# Side-chain swaps in a nanobody against acylphosphatase

An aspartate on a helix of acylphosphatase from Alcaligenaceae lay at the centre of this site, hydrogen-bonded to the backbone of three consecutive nanobody residues. All structures here were computed, and every binding effect is a prediction rather than a measurement.

Target sequence: MADCETVEVCVKGRVQGVGFRASALRHAHLYGVKGWVSNAANGSVELVLQGSTDAIDQMVSWLHIGPEQAQVEQVDIQRSYTDKRYDFFDIR

Starting nanobody: QLQLVESGGGLVQAGGSMRLSCAASGTLVPALVGWHRQAPGKQRELVARIRVVFPKYDDSVKGRFTISRDNTKNTVYLQMNSLKVEDTAVYYCAATPPGSTGTGSEDFDYWGQGTQVTVSS

Numbering runs sequentially along each chain, without an antibody scheme. The aspartate, target D57, met binder V52, V53 and F54 in the CDR2 loop, while binder R49 and K56 formed salt bridges with target D54. Each design swapped binder residues in the reference, the best sequence so far, and only improvements were carried forward.

## Design 1: V52H and F54N

Introduced into the reference, V52H and F54N produced a large loss in predicted binding. V52 had packed against target V60 and S61, and F54 against a patch including target V7, I56 and R79. The variant could not be placed reliably, perhaps because small, polar asparagine could not replace the ring.

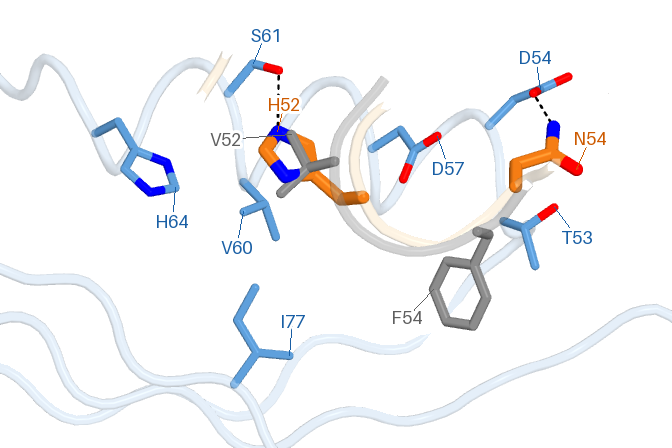
V52H and F54N near target D57, V60 and S61, with old side chains gray, new ones orange and target residues blue. Only one of the repeated predictions is pictured each time, with dashes for its possible hydrogen bonds; the text follows the consensus of the predictions, so the two can differ.

## Design 2: R51K and V52Y

The affinity of the R51K, V52Y variant was estimated to be far below the reference's. R51, in CDR2, had lain against target D57, Q58 and S61. Lysine kept the charge and tyrosine may have crowded the helix, but no dependable model showed the cause.

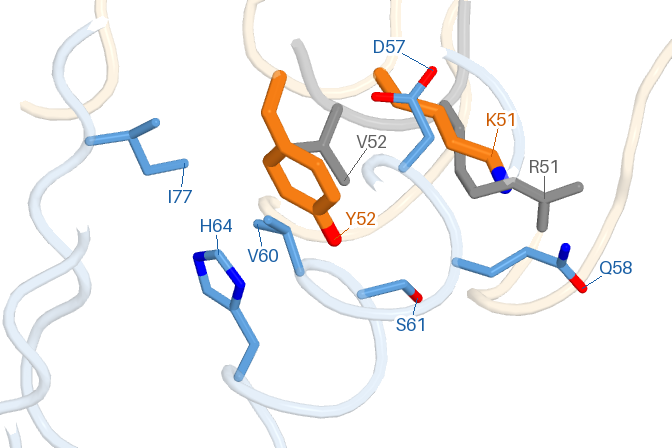
R51K and V52Y beside target D57, Q58, V60 and S61.

## Design 3: R51L, V52H and T103L

Against the reference, R51L, V52H and T103L were predicted to be much worse. They removed a charge and enlarged two side chains, including T103 in CDR3, which had only grazed target D54. Without a trustworthy pose, contacts could not explain the loss.

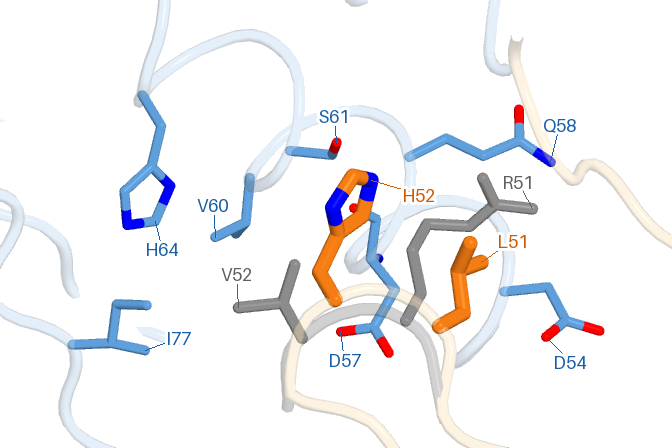
R51L and V52H overlaid on the earlier pose, near target D57 and S61.

## Design 4: R51S and V53L

The R51S, V53L mutant looked like a step backward in the predictions. S51 hydrogen-bonded to target D57, while L53 touched target I77 and R79 but lost its backbone bond to D57. The nanobody shifted, gaining CDR3 contacts while V52 left target V60 and S61 and F54 left target V7, apparently a poor exchange.

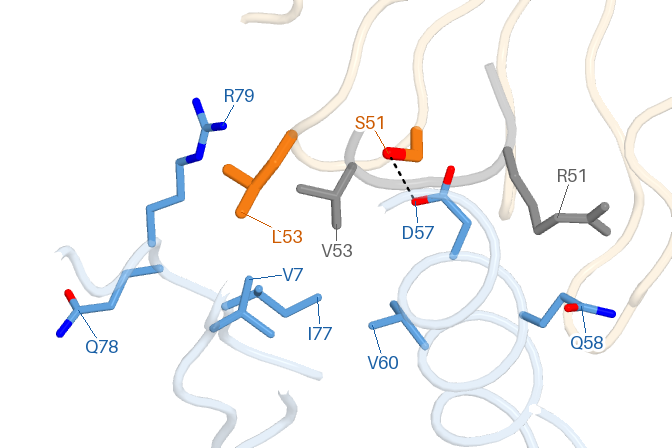
R51S and V53L among target D57, I77 and R79.

## Design 5: V53K, F54N and K56H

Together, V53K, F54N and K56H sharply reduced predicted binding, and no convincing complex emerged. Losing the F54 ring and K56's salt bridges to target D3 and D54 plausibly weakened both packing and charge pairing.

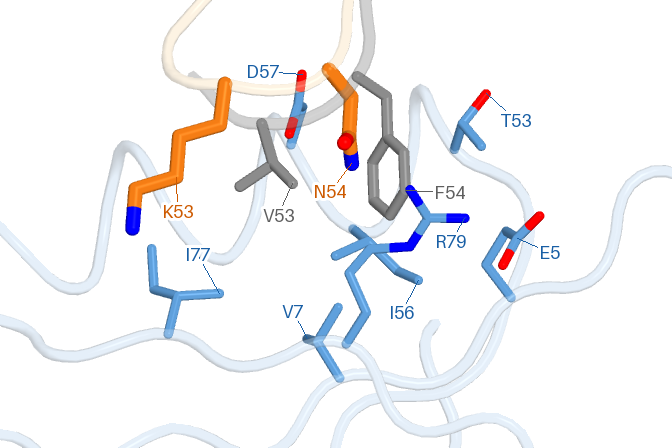
V53K and F54N overlaid on the earlier pose, near target V7, I56 and I77.

## Design 6: P30T, R51L and T103L

With P30T, R51L and T103L, estimated affinity rose above the reference's. In CDR1, T30 reached target I65, where proline had made no lasting contact. L51 preserved arginine's packing partners, and L103 settled against target D54 and Q58. Added packing probably helped, since even polar side chains offer carbon surface to leucine. This design became the reference.

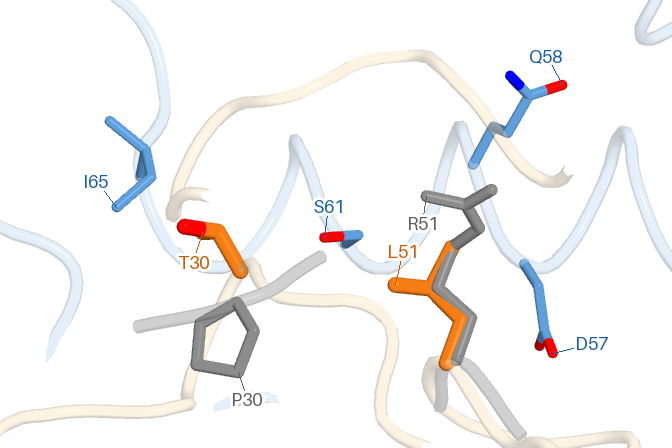
P30T and R51L with target D57, Q58, S61 and I65.

## Design 7: L51R and L103T

The reversions L51R and L103T were computed to be worse. R51 touched the same residues as leucine, but T103 scarcely reached target D54, and new packing of binder T101 against target Q58 did not compensate. Because T30 remained, at least one leucine evidently contributed.

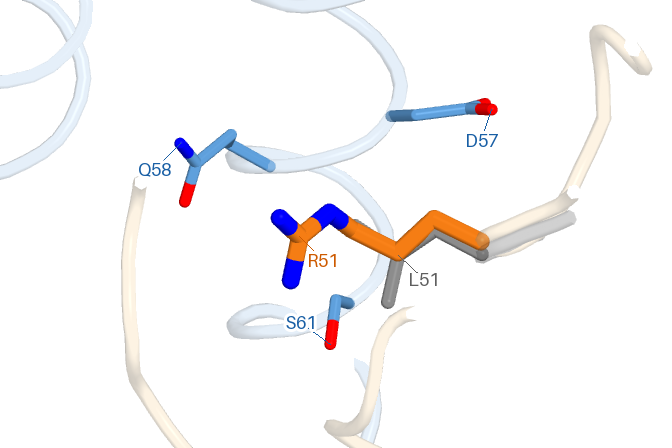
L51R against target D57, Q58 and S61.

## Design 8: V53T, F54M and L103R

In modelling, V53T, F54M and L103R looked like a major setback, with no reliable placement. Valine had touched target I77, and threonine made that position polar. Flexible methionine and charged arginine may also have packed less well than their predecessors.

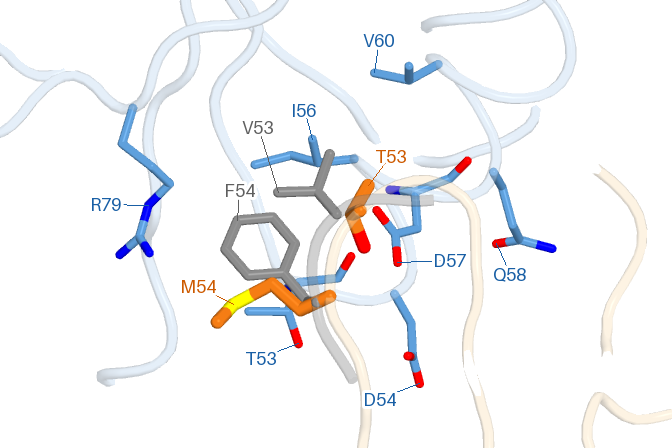
V53T and F54M overlaid on the earlier pose, near target I56, D57 and R79.

## Design 9: T30N and L103T

Introducing T30N and L103T produced a large predicted loss. N30 traded packing on target I65 for a hydrogen bond to target S61, T103 retained only target Q58, and binder V29 left target H64. An exposed hydrogen bond, competing with water, may not have repaid the lost packing.

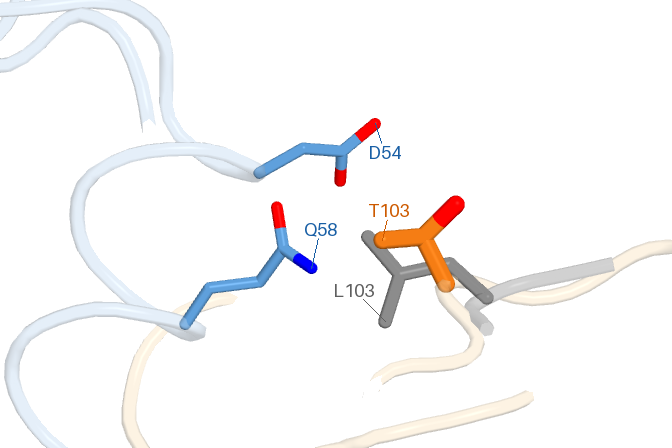
L103T beside target D54 and Q58.

## Design 10: V53K, F54Y and L103Y

The V53K, F54Y, L103Y variant had lower estimated affinity than the reference. Backbone bonds to target D57 survived, and Y103 kept leucine's partners. However, K53 lost target I77 and Y54 lost target V7 and R79, suggesting that contact with the strands mattered.

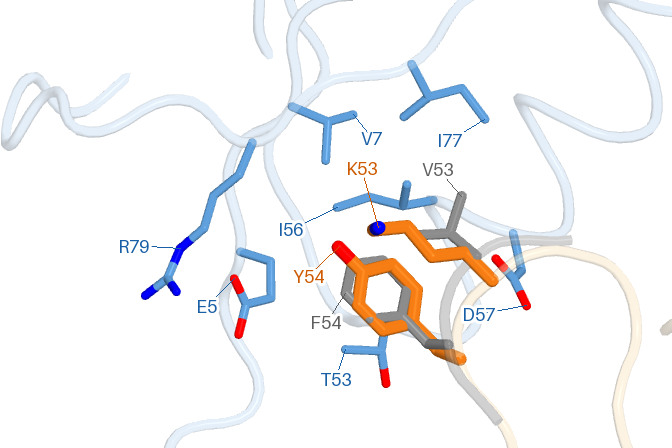
V53K and F54Y near target V7, D57, I77 and R79.

## Design 11: L51R, V52I and L103G

Compared with the reference, L51R, V52I and L103G were predicted to be far worse. Although R51 kept its packing, I52 exchanged target D57 and S61 for H64, and F54 lost target V7. Glycine, lacking a side chain, abandoned target D54 and Q58, which probably added to the cost.

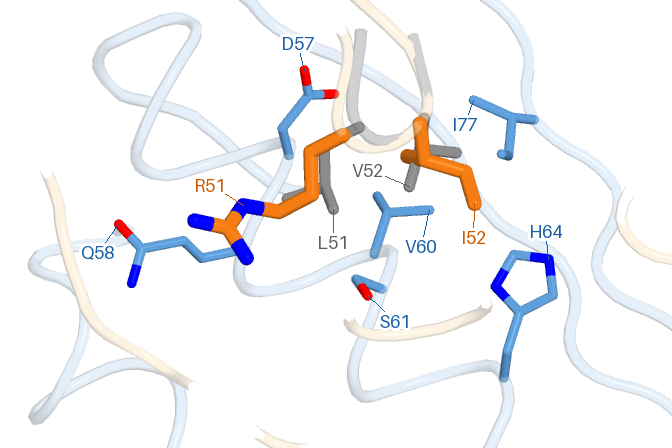
L51R and V52I along target D57, V60, S61 and H64.

## Design 12: F54I and L103S

The F54I, L103S mutant looked far weaker in the predictions, and its pose was uncertain. Isoleucine was hydrophobic but lacked phenylalanine's flat face, while serine was probably too short to cover target D54 and Q58.

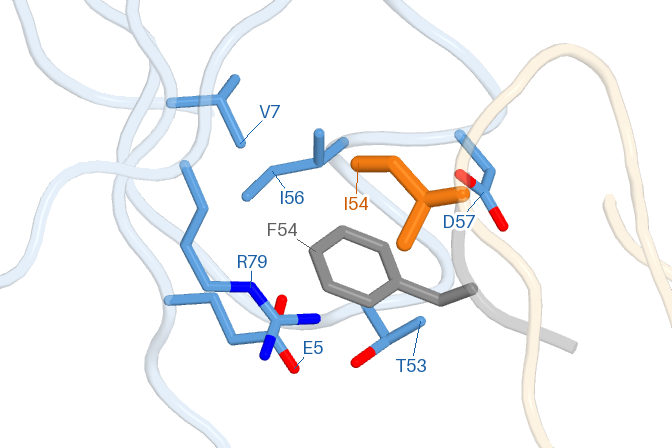
F54I among target E5, V7, I56 and R79.

## Design 13: V52H and D109A

Introduced into the reference, V52H and D109A produced a gain in predicted binding, and both were kept. H52 packed against target V60 and S61 without valine's backbone bond to target D57. Position 109, in CDR3, made no persistent contact before or after, so contacts did not explain the gain. Removing a negative charge may have suited this acidic site.

Only P30T and D109A separated this sequence from design 3, showing how strongly context mattered.

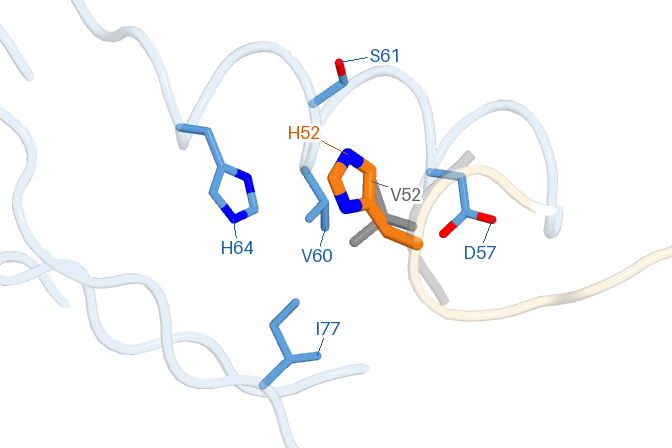
V52H beside target D57, V60 and S61.

## Design 14: G99S and L103I

Estimated affinity fell with G99S and L103I. Position 99, in CDR3, still had no steady partner, and I103 touched target D54 and Q58 as leucine had. The contacts left the loss unexplained, though altered loop flexibility was possible.

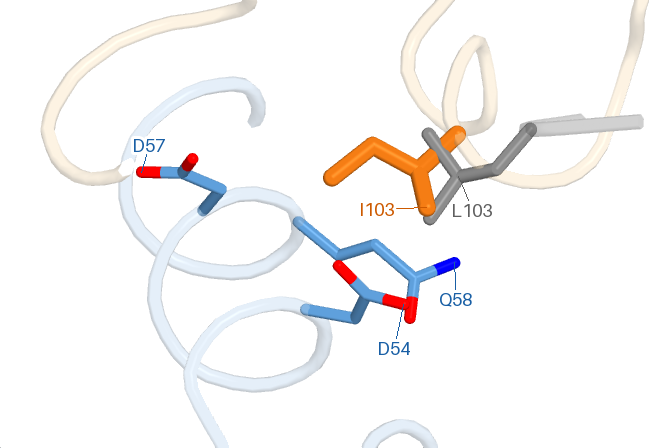
L103I near target D54, D57 and Q58.

## Design 15: H52L and F54R

The pair H52L and F54R was computed to be much worse and gave no credible pose. Leucine removed a polar ring beside target S61, and arginine may have brought an unwelcome charge near target V7 and I56.

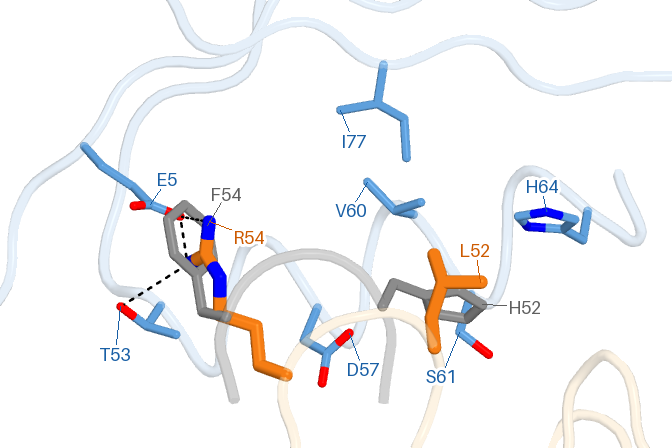
H52L and F54R with target E5, D57, V60 and S61.

## Design 16: T30S, H52I and G99W

As modelled, T30S, H52I and G99W looked like a long step backward. S30 left target I65 to hydrogen-bond with target S61, W99 took up I65, and I52 added target H64. These new contacts did not explain the loss, although position 30 had made a similar trade in design 9.

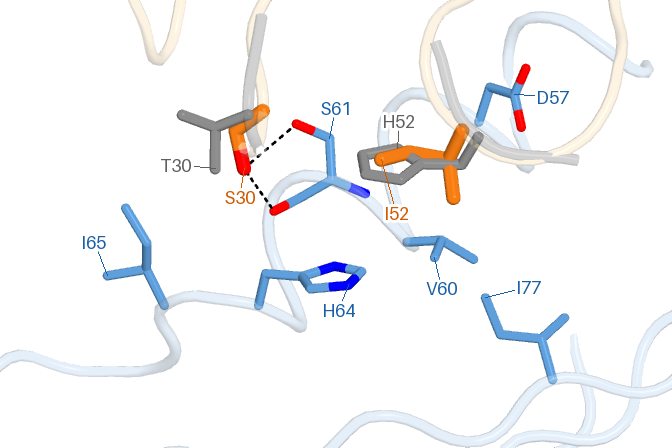
T30S and H52I near target S61, H64 and I65.

## Design 17: T101I and L103H

Introducing T101I and L103H into CDR3 produced a steep drop in predicted binding. I101 touched target S61 but lost threonine's backbone bond to target Q58, and H103 lost target D54. The loop was probably less well anchored, even though binder H52 gained target H64.

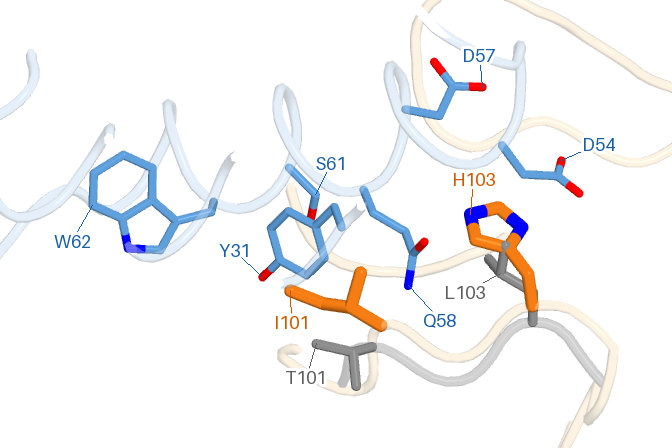
T101I and L103H beside target D54, Q58 and S61.

## Design 18: F54H and L103T

The F54H, L103T variant's estimated affinity was far below the reference's, with no secure placement. A smaller, more polar ring probably suited target V7 and I56 poorly, and threonine had already packed less extensively than leucine.

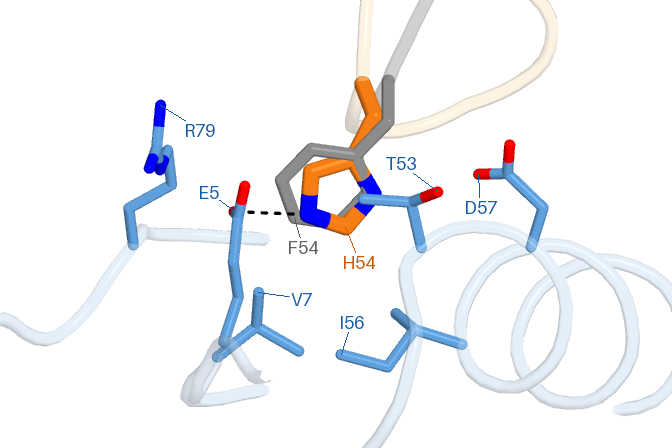
F54H among target V7, I56, D57 and R79.

## What the predictions favored

Design 13 was best overall, carrying P30T, R51L, V52H, T103L and D109A. It was predicted to bind far better than the start, with moderate confidence in its interface.

Final nanobody: QLQLVESGGGLVQAGGSMRLSCAASGTLVTALVGWHRQAPGKQRELVARILHVFPKYDDSVKGRFTISRDNTKNTVYLQMNSLKVEDTAVYYCAATPPGSTGLGSEDFAYWGQGTQVTVSS

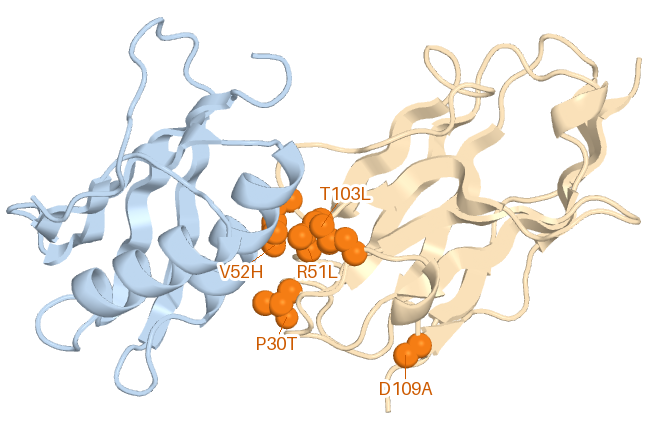
The final complex, with the target pale blue, the binder pale orange and side chains changed from the start as orange spheres.

The predictions favored a CDR2 that offered the backbone of positions 53 and 54 to target D57, with binder V53 against target I77 and binder F54 spanning helix and strands. Positive side chains at binder 49 and 56 paired with target D54. Along the helix, the preferred binder residues were threonine at 30 and 101, leucine at 51 and 103, and valine or, in a suitable background, histidine at 52.

They disfavored replacing binder F54 or L103, putting polar side chains at binder 53, and trading packing for exposed hydrogen bonds. Because every design combined swaps, each single-position preference remained an inference.